Biochemist: The target is bacterial D,D-heptose 1,7-bisphosphate phosphatase: MRRAVFLDRDGTINVDKGYVYRPEDLELLPGSAEGIRILNEAGFLVIVITNQAGIARGYYTEKDVQVFHEHLQNVLNAEGAHIDAFYYCPHHPEGLPPYNVECECRKPKPGLILRAQADWDIDLHSSWFVGDKSTDLAAAKAAGCMAILIGSDQYCFRAIKSVEGPVMVSTVLNAANLIINSK

The starting minibinder is: DPRWDFVLLVVEEMLALTESGDIDAGRRALEALEEAYERIAPQLSERERRVLERMYREFREELEEHARERAAR

Structure prediction before any mutation:
């Protein structure tokens, strides 16, 4: 079984500008590329898990998200980093057909994490979820993996060393360093 | 650490809401979260307050979404 680091996209890897889908709107957060590279080099699968309700709301399409993910990958590759897989939820109950459904893949539900687990033979107990929202932490807890909270405005908490609870750091780079030095 | 206890409480209530869909229990949980937050708030920096306020605001938004879904059905 492989170990993974699951990453939220908006607010974790890149600046969350609200419904980000155009390649030209991609703005990496400081430390994202370096943090991902460190995780790549340590042998973790690095997997994006993202809610993309803009698809359900009709603001953009699944193709737009795929093109954005290709662009994000190209930007990361230029920094020597890569994402092994991208998973997204296109649903929202207040959206347009066919996306206006109650699904298992929209965070805080763990459906995308569990799908990635099956696709990549992942040991969730030795895996991590890094995200900037409580729905990320909830999805991670439901899936049975460890969690790190990104506090986008500050480095305000130290890593929690002993409990099953979340750890807060300021960047993906900080999260990566904590992960590779754990145990 | 009361800050991490708060984060864990939000996560547990988020999972309970998602599992049950119980709006009345969710509203009670929101009140408890707000009370818990007010108890620790004097100890927090301004930045810590923004992070933790965002956490329970996210819970409130999820609760409101569940309530709208129930009403629309």
């Amino acid at each position: 079984m492989r170990r993974a680091v699951f990453l939220d996209r908006d607010g974790t890897i890149n600046v969350d500008k609200g419904y980000v889908y155009r390649p030209e709107d991609l703005e990496l957060l400081p430390g994202s590329a370096e943090g991902i590279r460190i995780l790549n080099e340590a042998g973790f699968l690095v997997i994006v898990i993202t809610n993309q309700a803009g698809i359900a709301r009709g603001y953009y399409t699944e193709k737009d998200v795929q093109v954005f993910h290709e662009h994000l990958q190209n930007v990361l590759n230029a920094e020597g980093a890569h994402i092994d897989a991208f998973y997204y939820c296109p649903h929202h109950p207040e959206g347009l057909p066919p996306y206006n459904v109650e699904c298992e893949c929209r965070k805080p539900k763990p459906g995308l994490i569990l799908r990635a687990q099956a696709d990549w033979d992942i040991d969730l107990h030795s895996s991590w979820f890094v995200g900037d929202k409580s729905t990320d932490l909830a999805a991670a807890k439901a899936a049975g993996c460890m969690a790190i909270l990104i506090g986008s405005d500050q480095y305000c908490f130290r890593a929690i060393k002993s409990v099953e609870g979340p750890v807060m750091v300021s960047t993906v780079l900080n999260a990566a360093n904590l992960i590779i030095n754990s145990k | 650490d009361p800050r991490w206890d708060f984060v864990l409480l939000v996560v547990e209530e988020m999972l309970a809401l998602t599992e049950s869909g119980d709006i009345d229990a969710g509203r009670r949980a929101l009140e408890a979260l707000e009370e818990a937050y007010e108890r620790i708030a004097p100890q927090l920096s301004e930045r810590e307050r923004r992070v933790l306020e965002r956490m329970y605001r996210e819970f409130r938004e999820e609760l409101e979404e569940h309530a709208r879904e129930r009403a629309a059905r």

Structural biologist: The structures and binding outcomes here are all computer predictions rather than measurements.

Biochemist: Binder L8, in helix 1, rests against target G165 and P166. Is L8N predicted to make a better binder, a worse one or an equivalent one?

Structural biologist: A better one, so this mutant becomes the reference, the design we build on and compare against. N8 has no stable partner on the target, so its contacts don't explain the gain.

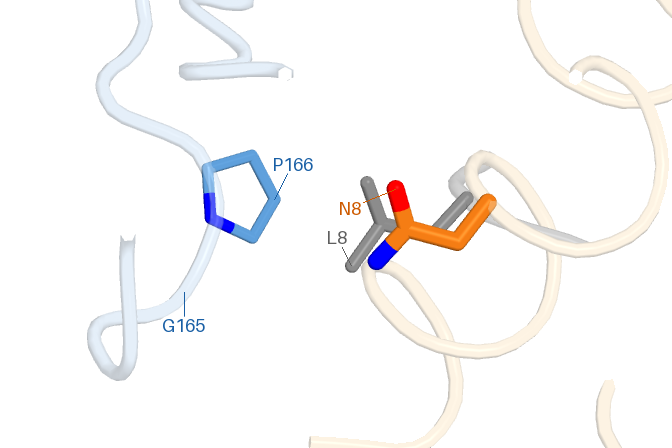
L8N beside target G165 and P166, with the old side chain gray, the new one orange and target residues blue. Only one of the repeated predictions is pictured each time, with dashes for its possible hydrogen bonds; the text follows the consensus of the predictions, so the two can differ.

Biochemist: Binder R47, in helix 3, touches target D153. Is R47D expected to increase affinity?

Structural biologist: Yes, an increase is expected, and the mutation is kept. D47 lies against target Y155 instead. A shorter side chain may fit this stretch better.

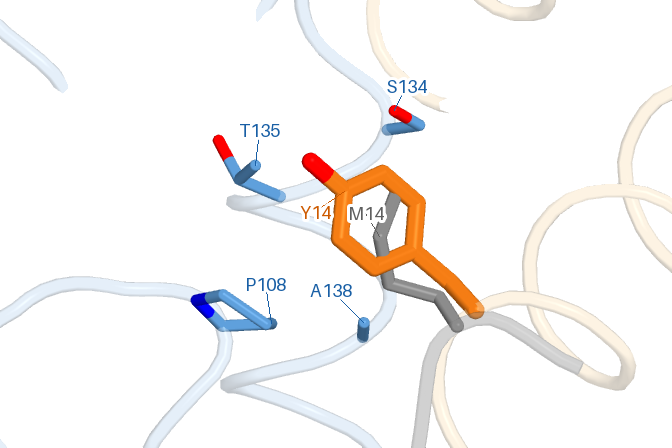
R47D with target D153, Q154 and Y155.

Biochemist: Binder V51, in helix 3, also touches target Y155. Does V51F weaken predicted binding?

Structural biologist: Yes, it does, so valine stays. F51 reaches target L149 and M168, but the ring may be too bulky for the helix to seat well.

Biochemist: Before moving on, can we place these mutants in their proper sequence?

Structural biologist: One belongs between L8N and R47D, and is compared with the reference carrying only L8N.

Biochemist: That is M14Y, in helix 1, where the binder's methionine nestles against target P108, T135 and A138. What's the predicted verdict?

Structural biologist: Unfavorable: much weaker binding, so methionine stays. Y14 keeps target P108 and T135 but trades A138 for S134. A rigid ring probably cannot follow this surface as flexible methionine does.

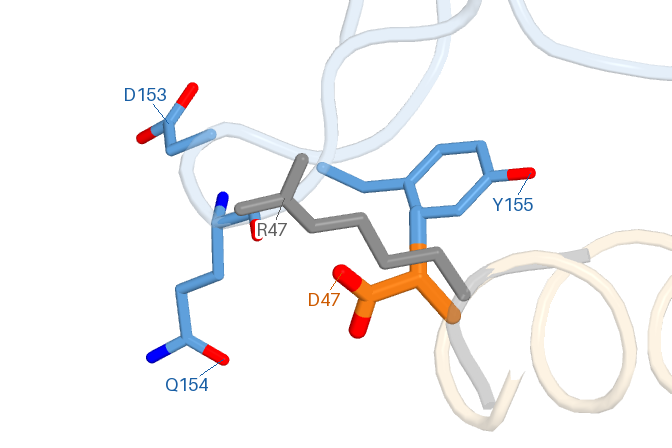
R47D near target D153, Q154 and Y155.



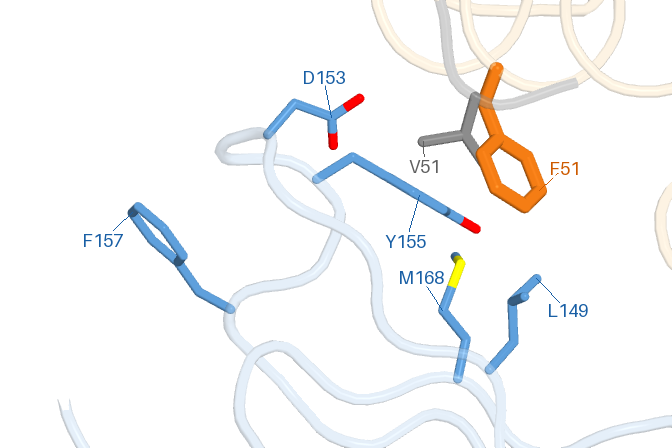
V51F with target L149, Y155 and M168.

Biochemist: The reference now carries L8N and R47D, with binder D47 against target Y155. Will the modelled target be bound less tightly after D47Y?

Structural biologist: Yes, less tightly, so aspartate stays. Y47 meets target C156 instead. Again, a small or acidic residue seems to suit this position better than a large one.

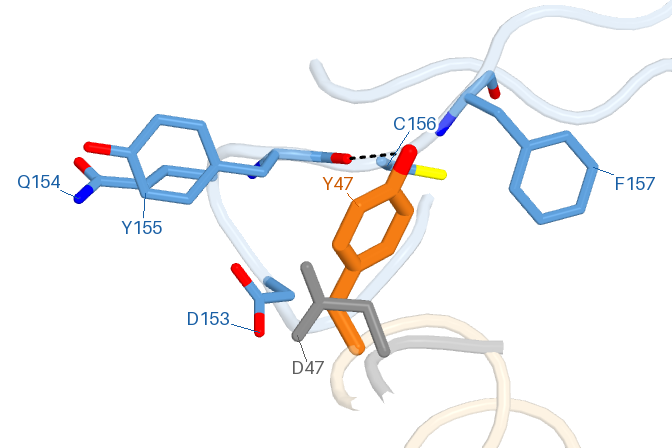
D47Y with target residues D153 through F157.

Biochemist: Binder E12, in helix 1, forms a salt bridge with target K141. Is the E12D mutant predicted to hold on as well as before?

Structural biologist: Yes, and even better, so it becomes the reference. D12 keeps the same bridge. Being one carbon shorter, it may give up less freedom of movement on pairing, though the contacts alone don't show why it helps.

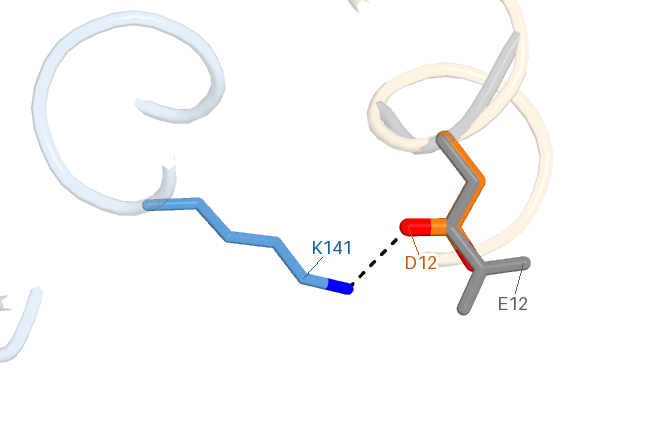
E12D with target K141.

Biochemist: Binder T18, in helix 1, sits against target P108 and K109. How does T18E compare in the predictions: better, worse or equivalent?

Structural biologist: Equivalent, and the reference stands. E18 keeps target P108 but loses K109, so placing an acid near that lysine yields no steady salt bridge.

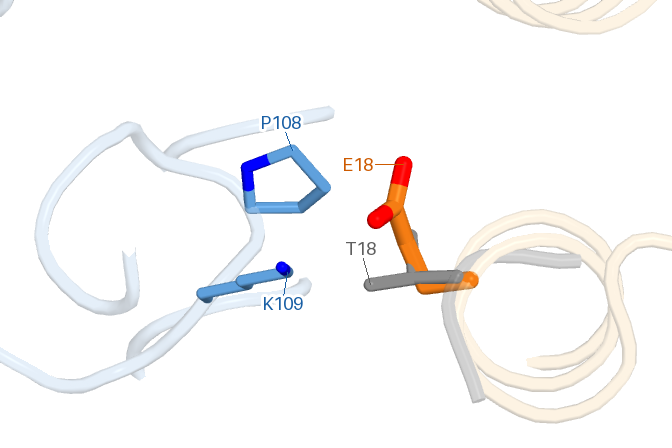
T18E with target P108 and K109.

Biochemist: Binder M14 still covers target P108, T135 and A138. Is M14S expected to raise affinity?

Structural biologist: No, a decrease is expected, and we keep methionine. S14 only grazes target P108 and A138. Serine is probably too small to fill a space in which tyrosine seems too bulky.

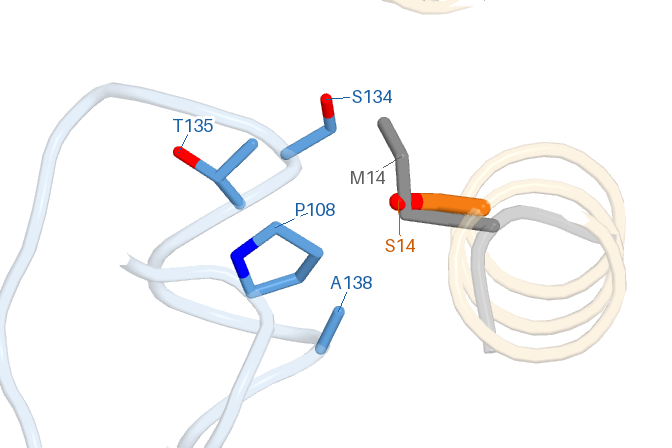
M14S with target P108, S134, T135 and A138.

Biochemist: Binder E48, in helix 3, has no lasting contact with the target. Does E48D weaken binding?

Structural biologist: No, predicted binding looks unaffected, and the mutation isn't kept. D48 merely brushes target M168, which suggests a peripheral position.

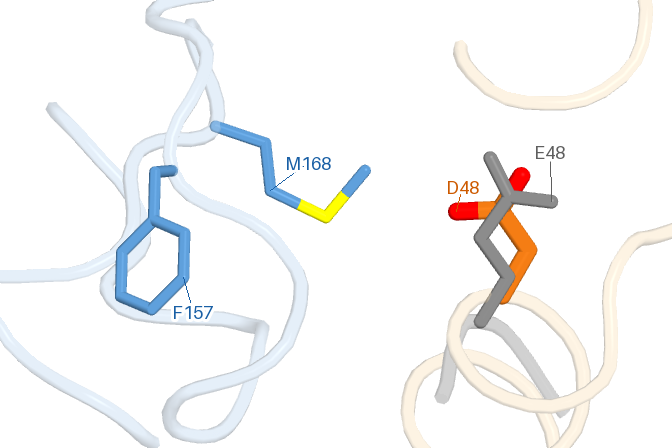
E48D with target F157 and M168.

Biochemist: Binder R50, in helix 3, just reaches target D153. What's the verdict on R50H?

Structural biologist: Indifferent: no real change in computed binding, so arginine stays. H50 makes no consistent contact, and there was probably little to lose.

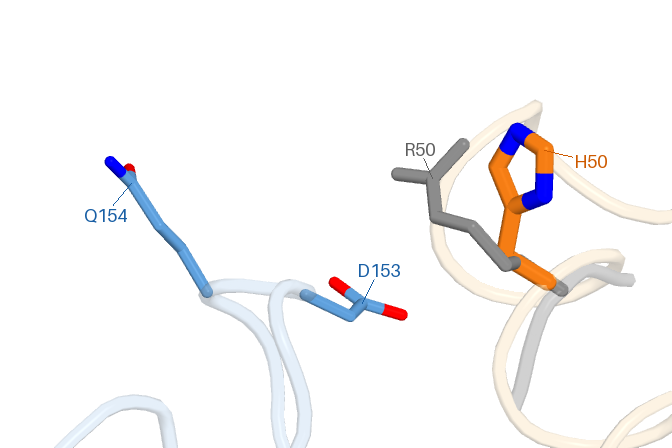
R50H with target D153 and Q154.

Biochemist: Binder M55, in helix 3, leans on target S134. Will the target be bound less tightly after M55Q?

Structural biologist: Yes, far less tightly in the prediction, so methionine remains. Q55 hydrogen-bonds to target S134, including its backbone, but binder V7, V11 and T18 lose contact with target P166, K141 and P108, respectively. The new bonds may not repay the cost of taking a polar amide out of water, and helix 1 seems to shift.

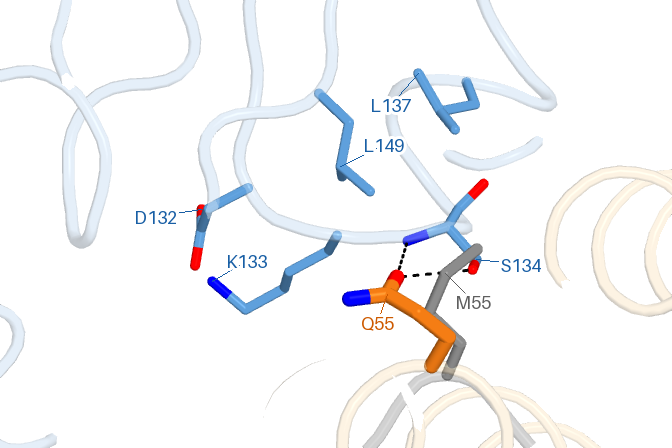
M55Q with target D132, K133, S134, L137 and L149.

Biochemist: Binder E58, in helix 3, lies along target K133 and hydrogen-bonds to the side chain and backbone of S134. Does the E58R mutant hold on as well?

Structural biologist: No, it is predicted to hold on much less well, and is dropped. R58 exchanges those contacts for target T135 and comes close to target R106. Repulsion between the positive charges, perhaps with crowding, is a likely cause.

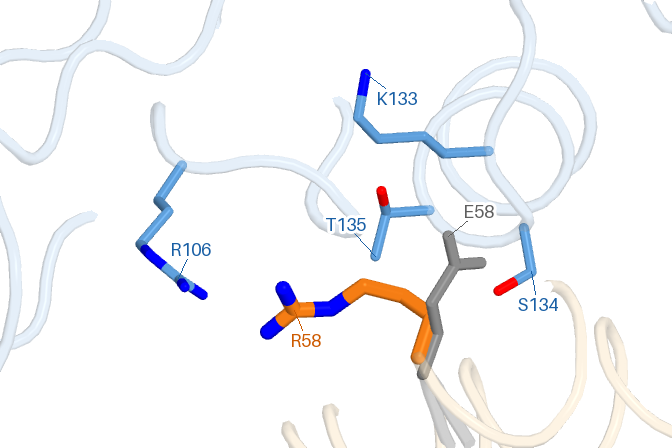
E58R with target R106, K133, S134 and T135.

Biochemist: Binder E65, in helix 3, hydrogen-bonds to target H92 and pairs with target R106, but sits near the target's acidic E94. Is E65N better, worse or equivalent?

Structural biologist: Equivalent in predicted binding, so glutamate stays. N65 only skims target H92 and R106. Losing an attraction and a repulsion together may roughly cancel out.

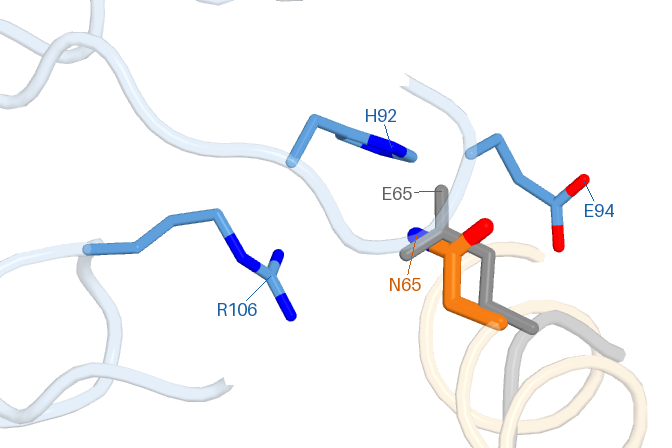
E65N with target H92, E94 and R106.

Biochemist: In the current reference, binder D47 touches target Q154, C156 and F157. Is the reversal D47R expected to increase affinity?

Structural biologist: No, a decrease is expected, so aspartate remains. R47 forms a salt bridge with target D153, yet binder W4 loses target V167 and M168, and binder V7 loses target P166. Accommodating the long side chain may cost packing elsewhere.

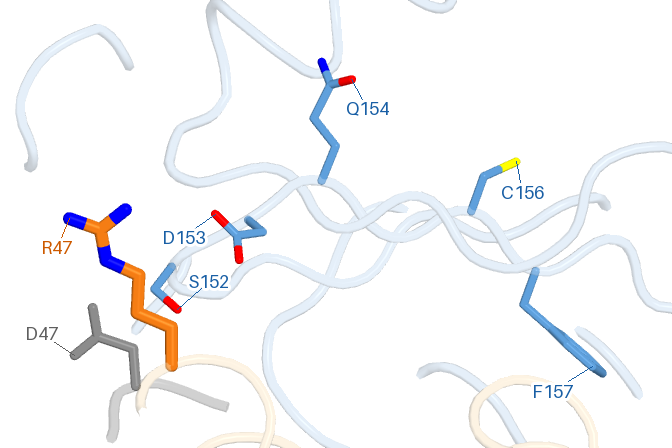
D47R with target D153, Q154, C156 and F157.

Biochemist: Back at binder E58, with its contact to target K133 and hydrogen bonds to S134, does E58G weaken binding?

Structural biologist: No, modelled binding looks unaffected, and the reference is unchanged. G58 hardly reaches target S134. Those hydrogen bonds appear dispensable, suggesting that arginine's penalty comes from what it introduces.

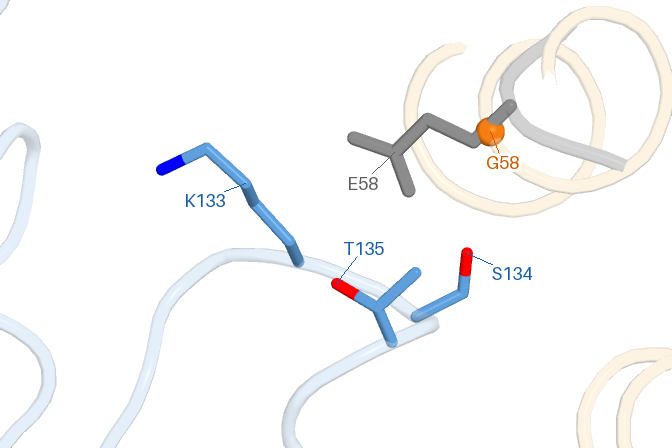
E58G with target K133, S134 and T135.

Biochemist: In helix 3, binder E62 forms a salt bridge with target R106, and binder E69 touches target P93. What's the verdict on E62M and E69A together?

Structural biologist: Favorable: stronger predicted binding, and both are kept. M62 settles against target P108, while A69 has no regular contact. Nonpolar packing on the proline may help, but neither mutation appears alone, so the credit can't be assigned.

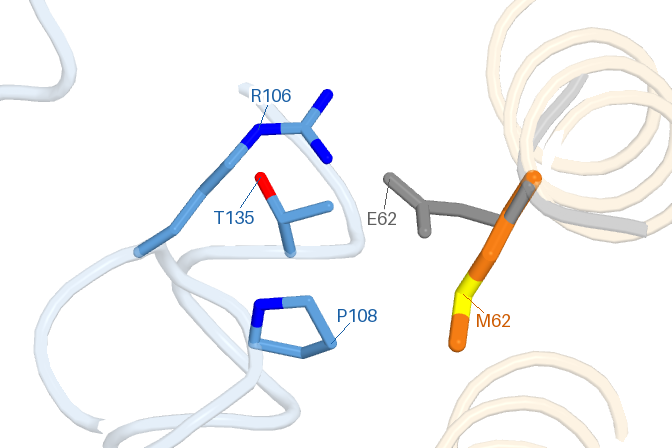
E62M with target R106, P108 and T135.

Biochemist: Which design comes out best overall?

Structural biologist: The one carrying L8N, E12D, R47D, E62M and E69A, predicted to bind far better than the start: DPRWDFVNLVVDEMLALTESGDIDAGRRALEALEEAYERIAPQLSEDERRVLERMYREFREMLEEHARARAAR

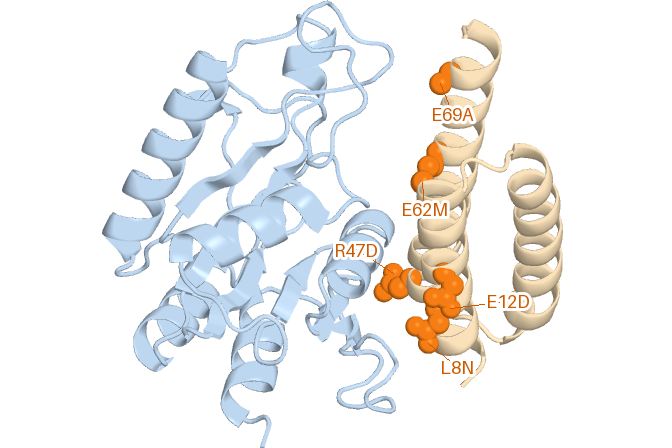
The final complex, with the target pale blue, the binder pale orange and side chains that differ from the start as orange spheres.

Biochemist: What does this target want from a binder?

Structural biologist: The predictions favor two helices presenting a largely nonpolar face. Binder W4 and V7 cover target P166, V11 and L15 lie against target A138 and K141, and compact V51 meets target G151 and M168. Flexible methionines at binder positions 14, 55 and 62 cover the area around target P108 and S134, with the clearest evidence for 14 and 55.

Around that face, they favor aspartate at binder position 12 to pair with target K141, asparagine over leucine at 8, and aspartate at 47, although the last two make no steady contact in the final model. Binder R54 hydrogen-bonds to the backbone of target D132, while binder E65 and R68 pair with target R106 and E94.

They disfavor aromatic rings at binder positions 14, 47 and 51, serine at 14, glutamine at 55, and arginine at 47 or 58. A side chain that fits appears to matter more here than an added hydrogen bond or salt bridge.